Client: The target is TusC, a sulfurtransferase complex subunit from Idiomarinaceae, and the site is a largely helical patch with an adjoining loop.

Target: MTMKRIAILQCSAARDSATEALDIALALASFDYPVQLILSDEAVKSLLNQPSKRYAMLELLDAEPIAISSTNITDTTALPANIDTVIVSPQQLKHHLNQFDEVLQFS

Starting nanobody: QLQLVESGGGLVQAGGSMRLSCAASGFTDNSIMGWHRQAPGKQRELVAKIFRALIQYDDSVKGRFTISRDNTKNTVYLQMNSLKVEDTAVYYCAAIDFRSEDDPIYWGQGTQVTVSS

The predicted pose of the binder on its target:
């Protein structure tokens, strides 16, 4: 039985939305789903100002690296070194999302 | 304050049924809830866990045990059918609450289930 590959697309840095997206991503990873948290546009701010330690738990649970899709963050040097990230440009985002079986969006 | 309190354990004959309950004060529906068990001389092992519609069982209990969650009562249940002597253990309710960044796993005190032949 093949597990569905799930994207958690977070488009906002609003506290409640960011918390819910991360909770869902962590839960899916805990149930052995292939899951990737994707931070788009304003959501990237969730990693810039005193980010939750919980983001680092995704790697420990074998989730895919957090994808960063922002016009203002084009490499990982401004991001915390202890959080596993990868850049997926805004131009590539639609194609990237099409590779998942489900996309859950949080705004 | 976060608290887990199990009930429903006891003595049951092999082939019988038993339902465990766990009152989960202070946890939200974004917490992963579960049941673990520890038989004498063995390590604690996962029996079942639930998060919303996601459910996972240990292979040894599939088809015999059913986990469920009532968020309005903040309660998690374990329905155990077709019980075997090998199911004898202390059963622990567990919760993972990721709001706790240091130690997200919470345990109840446990309830004894004894299956006699």
């Amino acid at each position: 039985m093949t597990m569905k590959r799930i994207a958690i697309l977070q488009c906002s840095a609003a506290r409640d939305s960011a918390t819910e997206a991360l909770d869902i991503a962590l839960a899916l990873a805990s149930f052995d789903y292939p899951v990737q948290l994707i931070l788009s546009d304003e959501a990237v701010k969730s990693l810039l100002n005193q980010p939750s330690k919980r983001y680092a738990m995704l790697e420990l649970l074998d989730a895919e690296p957090i994808a960063i899709s922002s016009t203002n963050i084009t490499d990982t040097t401004a991001l915390p070194a202890n959080i596993d990230t990868v850049i997926v440009s805004p131009q590539q985002l639609k194609h990237h999302l099409n590779q998942f079986d489900e996309v859950l969006q949080f705004s | 304050q976060l608290q887990l309190v199990e009930s429903g354990g006891g003595l049951v004959q092999a082939g019988g049924s038993m339902r465990l309950s766990c009152a989960a004060s202070g946890f939200t529906d974004n917490s992963i809830m579960g049941w673990h068990r520890q038989a004498p001389g063995k390590q604690r092992e996962l029996v079942a866990k639930i998060f919303r519609a996601l459910i996972q069982y240990d292979d040894s209990v599939k088809g015999r045990f059913t986990i469920s969650r009532d968020n309005t009562k903040n309660t998690v249940y374990l329905q155990m059918n077709s019980l075997k002597v090998e199911d004898t253990a202390v059963y622990y309710c567990a919760a993972i609450d990721f709001r706790s960044e240091d130690d997200p796993i919470y345990w109840g005190q446990g309830t004894q289930v004894t299956v006699s032949s």

Consultant: Every structure and outcome here is predicted, and none is measured. Numbering runs sequentially along each chain, without an antibody scheme. Each mutant is built on the best design so far, the template, and compared with it.

Client: In the binder's CDR2, Q56 rests against target F31 and hydrogen-bonds to D32. What does Q56R do?

Consultant: It ranks worse. No reliable pose emerges, so contacts cannot explain why.

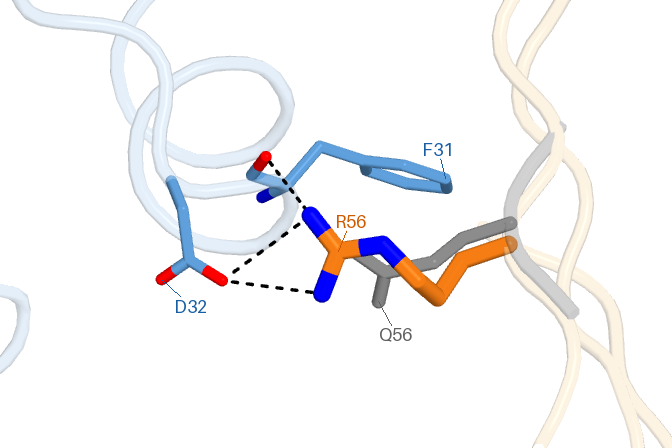
Q56R is shown with target F31 and D32, the old side chain gray, the new one orange and target residues blue. Each close-up shows one of several predicted models, with close polar atoms joined by dashes; only those that persist from model to model count as bonds in the text.

Client: What about D103M in CDR3, where the aspartate has no steady target contact?

Consultant: This mutant ranks better and becomes the template. Methionine lies against target L26 and M57, probably giving that hydrophobic patch a partner that a charged aspartate cannot provide.

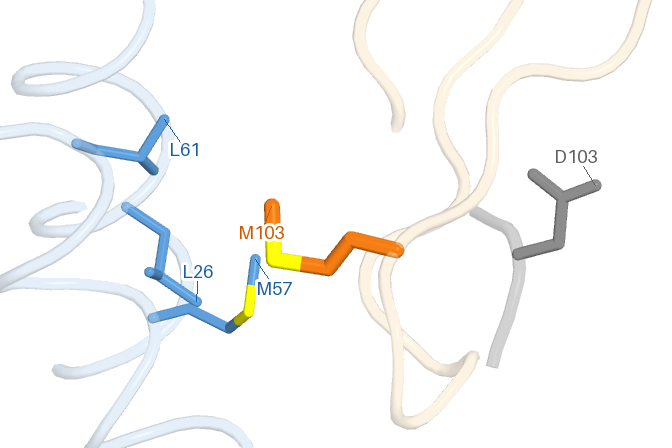
D103M is shown with target L26, M57 and L61, the old binder overlaid on the new pose.

Client: Binder L54 in CDR2 touches target A27, L28, F31 and Y33. How does L54I fare?

Consultant: It ranks worse. Isoleucine keeps L28 and F31 but loses the others, suggesting that branching nearer the backbone fits less well.

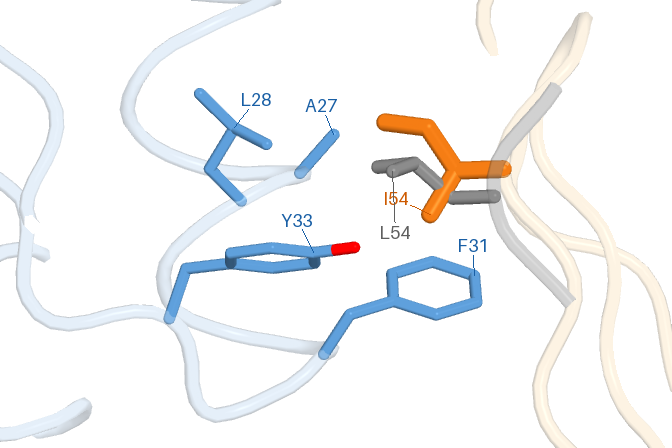
L54I appears beside target A27, L28, F31 and Y33.

Client: And Q56S, replacing the glutamine that meets target F31 and D32?

Consultant: Serine ranks worse. It still touches F31 but seems too short to hydrogen-bond with D32.

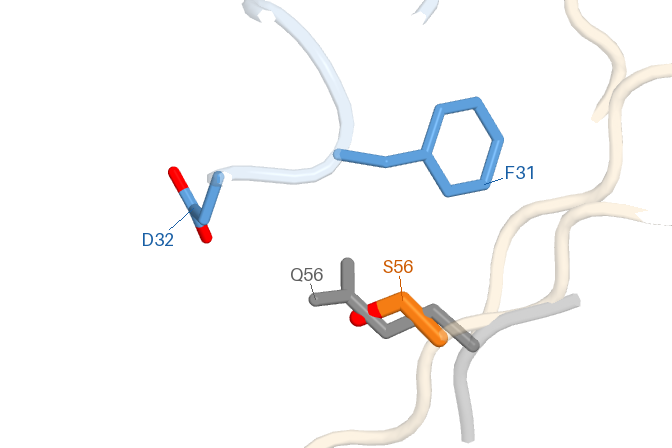
Q56S appears beside target F31 and D32.

Client: Binder S100 in CDR3 only grazes target R54. What happens with S100D?

Consultant: It ranks better and is carried forward. Aspartate also just grazes R54, but binder E101 gains a salt bridge to that arginine, and binder M103 now touches it. Extra negative charge may suit this basic region.

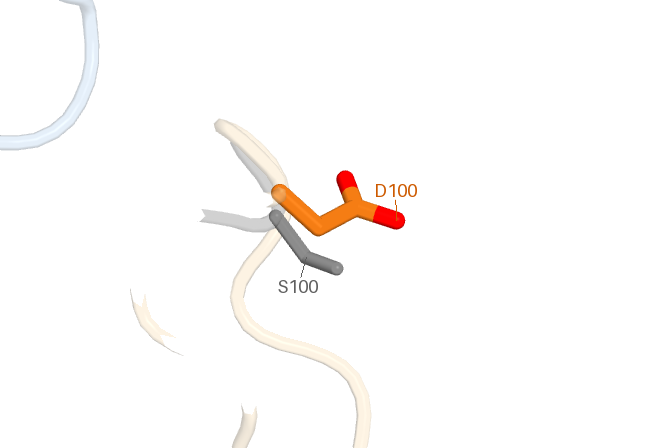
S100D is shown with no target residue near enough to draw.

Client: Binder F98 in CDR3 lies against target D23 and A27. How about F98L?

Consultant: The ranking is about level, so the template stays. The backbone of L98 hydrogen-bonds to target R54, and binder R99 forms a salt bridge with D23, perhaps offsetting hydrogen bonds lost elsewhere.

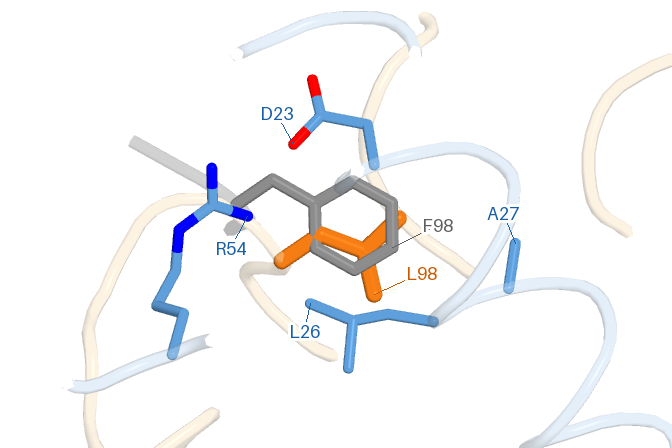
F98L is shown with target D23, L26, A27 and R54.

Client: K49F/I50Y/Q56K alters CDR2. Binder K49 hydrogen-bonds to the target's S30 backbone and touches F31, I50 grazes F31, and Q56 meets F31 and D32. What follows?

Consultant: The mutant ranks far worse, and the pose shifts. F49 contacts target A27, L28, F31 and Y33, Y50 has no steady partner, and K56 reaches target Y33 and E102. Binder F51 and L54 both lose F31, which may be the cost, though no single edit can be blamed.

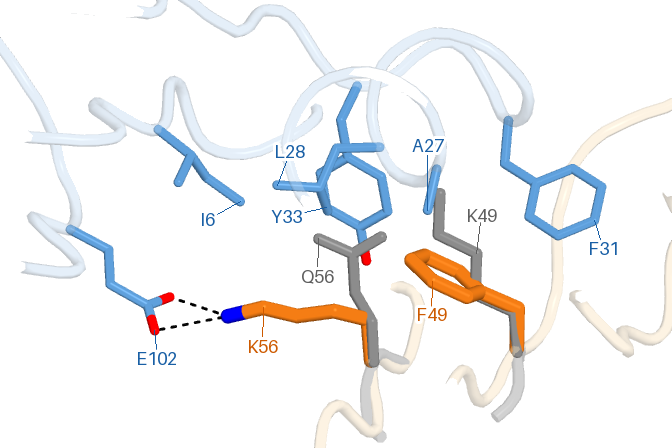
K49F and Q56K are shown with target A27, L28, F31, Y33 and E102, the old binder overlaid on the new pose.

Client: What if F98T replaces the ring touching target D23 and A27?

Consultant: That ranks far worse, with no dependable pose. A small, polar threonine may offer too little hydrophobic surface.

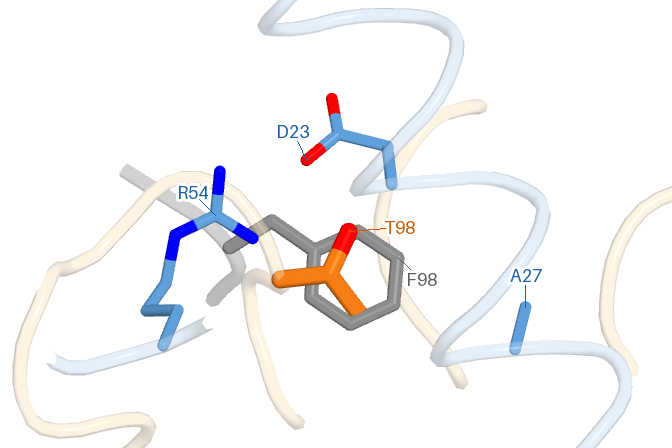
F98T is shown with target D23, A27 and R54.

Client: Binder R52 in CDR2 forms a salt bridge with target E20. Does R52K matter?

Consultant: It ranks about the same and is not kept. Lysine loses the bridge and only brushes target I24, so that pairing appears dispensable.

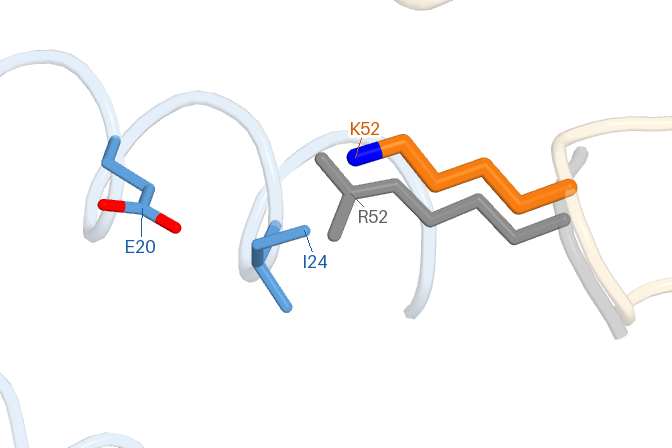
R52K appears beside target E20 and I24.

Client: How does Q56R fare on the current template, where glutamine still contacts target F31 and D32?

Consultant: Here it ranks far worse. Arginine touches F31 and forms a salt bridge with D32, so the contacts leave the drop unexplained.

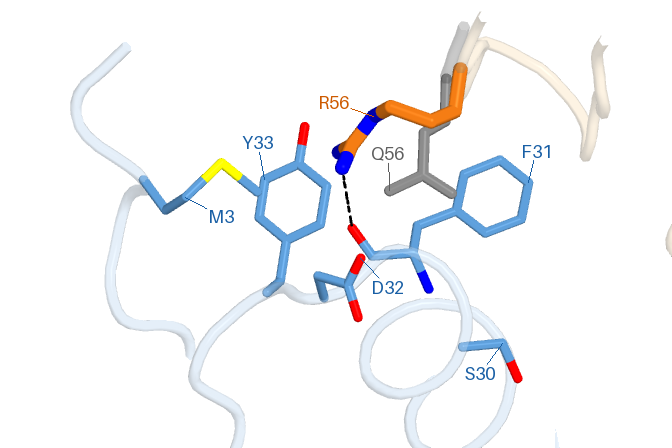
Q56R is shown with target S30, F31, D32 and Y33.

Client: Consider N30Q/F51R/F98I. Binder N30 in CDR1 hydrogen-bonds to target D23, F51 touches target I24, A27 and F31, and F98 meets D23 and A27.

Consultant: The ranking hardly moves, and the template stays. Q30 only grazes D23, R51 retains A27 and F31, and I98 touches D23 while its backbone bonds to target R54. Gains and losses may cancel.

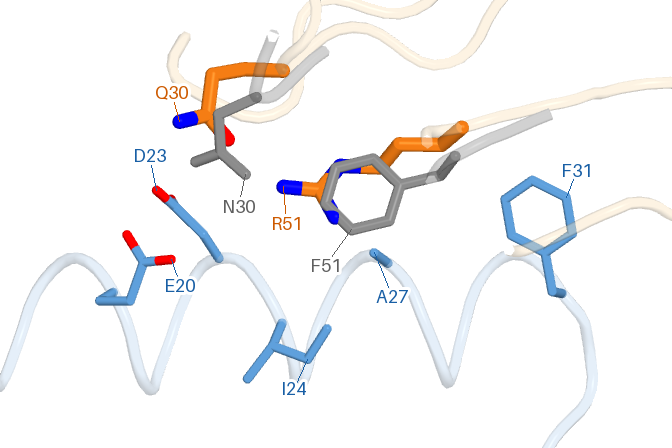
F51R and N30Q are shown with target E20, D23, I24, A27 and F31.

Client: And Q56H, at the glutamine contacting target F31 and D32?

Consultant: Histidine ranks far worse. It keeps F31 but lacks the D32 hydrogen bond, perhaps because its ring cannot place a donor where glutamine does.

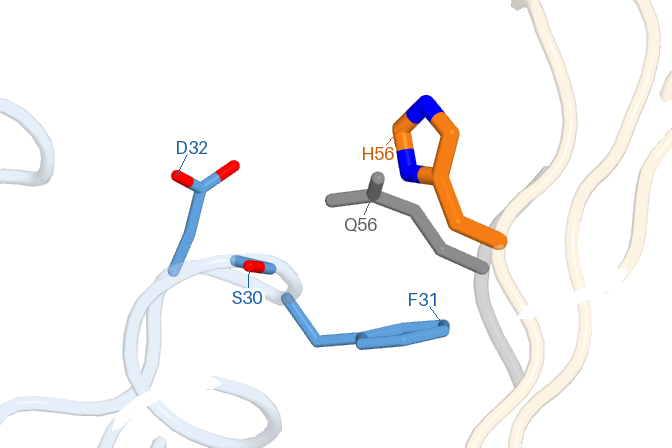
Q56H appears beside target S30, F31 and D32.

Client: Binder L54 now sits against target L28, F31 and Y33. What does L54Y do?

Consultant: It ranks far worse despite touching the same residues. The larger ring may fit awkwardly, and binder E101 also loses its salt bridge with target R54.

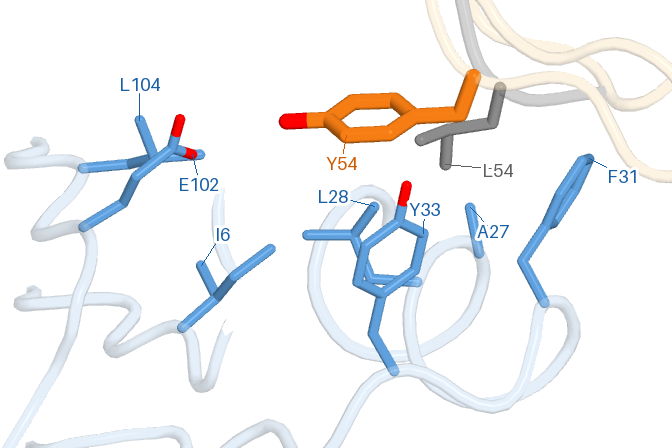
L54Y is shown with target residues including A27, L28, F31 and Y33.

Client: What about M33L/F98L/D100S? Binder M33 in CDR1 has no steady contact, F98 touches target D23 and A27, and D100 grazes target R54.

Consultant: This mutant ranks better and becomes the template. L98 contacts target L26 and A27, with a backbone hydrogen bond to R54, and binder R99 settles against target T19 and D23. L33 has no steady contact, and S100 grazes R54. Since F98L alone is neutral and D100S undoes an earlier gain, the credit belongs to the combination.

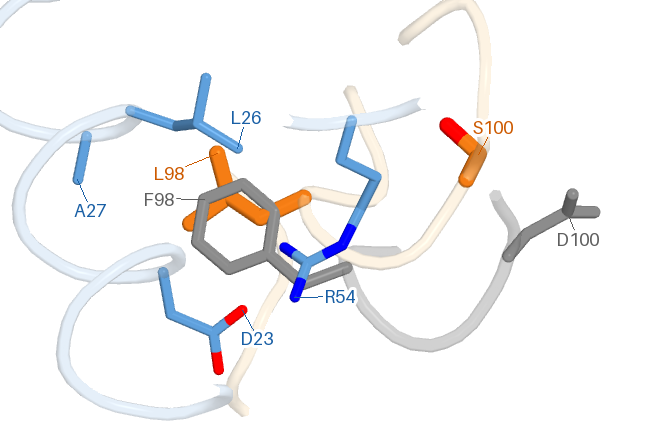
F98L and D100S are shown with target D23, L26, A27 and R54.

Client: Take T28S/Q56K/M103L. Binder T28 in CDR1 has no steady contact, Q56 meets target F31 and D32, and M103 touches target L26, M57 and L61.

Consultant: Together they rank worse. S28 remains without a partner, K56 keeps F31 and forms a salt bridge with D32, and L103 loses L61. Replacing glutamine or shortening the reach at 103 could be responsible.

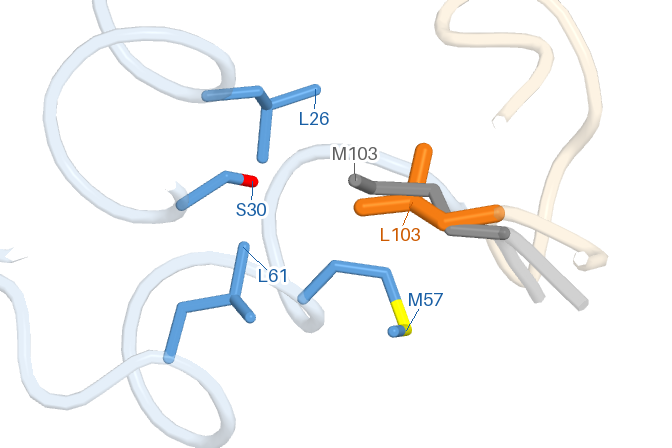
M103L appears beside target L26, S30, M57 and L61.

Client: And A53G/Q56R/M103L? Binder A53 in CDR2 lacks steady contact, while Q56 and M103 start with those same partners.

Consultant: That combination ranks far worse. G53 gains no partner, R56 touches target F31 and pairs with D32, and L103 keeps only target M57. Q56R is a plausible cause given its earlier results, but it is not isolated here.

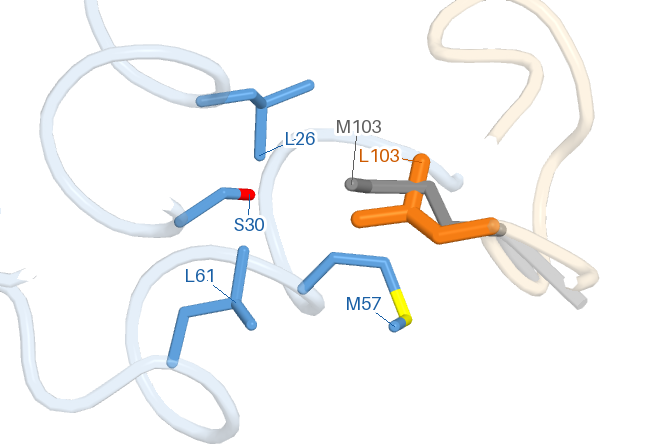
M103L is shown with target L26, S30, M57 and L61.

Client: Binder N30 now only brushes target D23. What does N30S change?

Consultant: It ranks about level and is not kept. Serine brushes D23 too, suggesting this position contributes little.

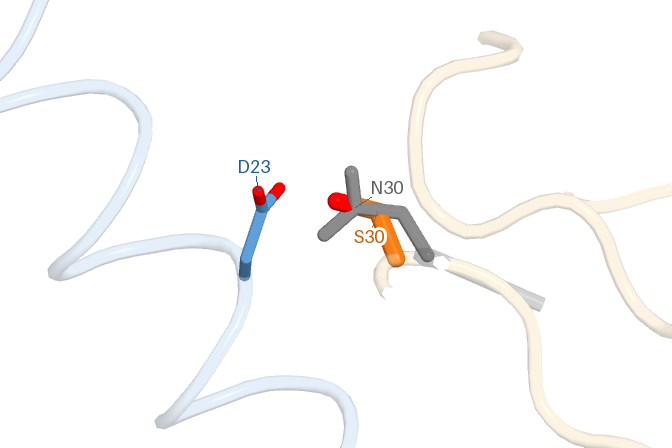
N30S appears beside target D23.

Client: How about K49V, at the lysine that bonds to the target's S30 backbone and touches F31?

Consultant: Valine ranks far worse. It contacts target F31 and Y33 in a shifted pose, where binder F51 and L54 lose F31. Lysine's hydrogen bond probably helps set the orientation.

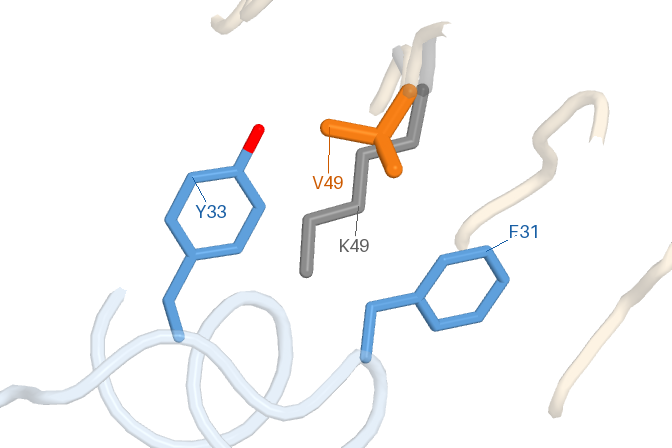
K49V is shown with target F31 and Y33, the old binder overlaid on the new pose.

Client: Q56N shortens the amide side chain that meets target F31 and D32. How does it compare?

Consultant: It ranks worse. Asparagine keeps F31 but misses the D32 hydrogen bond, likely for lack of reach.

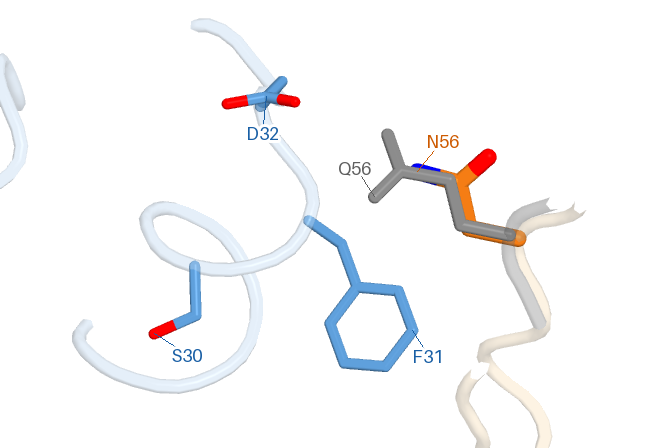
Q56N appears beside target S30, F31 and D32.

Client: Which design is best overall?

Consultant: The one carrying M33L/F98L/D103M, which ranks far better than the start and has a confidently predicted interface.

Its sequence: QLQLVESGGGLVQAGGSMRLSCAASGFTDNSILGWHRQAPGKQRELVAKIFRALIQYDDSVKGRFTISRDNTKNTVYLQMNSLKVEDTAVYYCAAIDLRSEDMPIYWGQGTQVTVSS

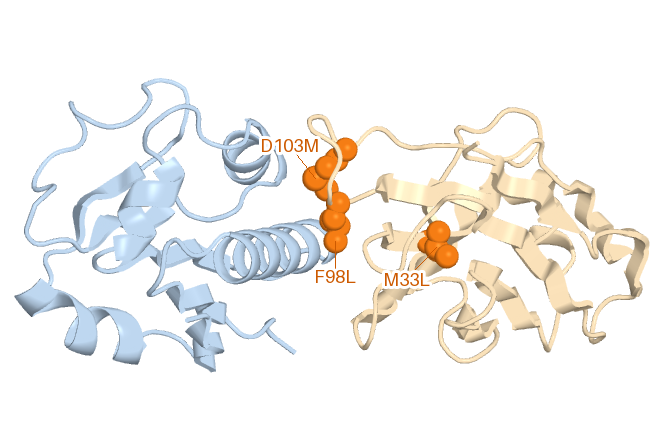
The whole final complex shows the target in pale blue and the binder in pale orange, with side chains that differ from the start as orange spheres.

Client: So what does this target want from a binder?

Consultant: The predictions favor surrounding target F31 with binder I32, K49, F51, L54 and Q56. Lysine at 49 supplies a hydrogen bond to the target backbone, and leucine at 54 fares better than isoleucine or tyrosine. Glutamine at 56 offers a neutral donor that reaches target D32, and every mutant replacing it ranks worse, even those making a salt bridge.

In CDR3, they favor a long hydrophobic methionine at 103 against target L26, M57 and L61, and a sizeable nonpolar residue at 98, such as leucine or phenylalanine. Binder positions 30 and 52 tolerate conservative edits. The predictions argue against threonine at 98, shorter or positively charged side chains at 56, and hydrophobic replacements at 49, which come with a shifted pose.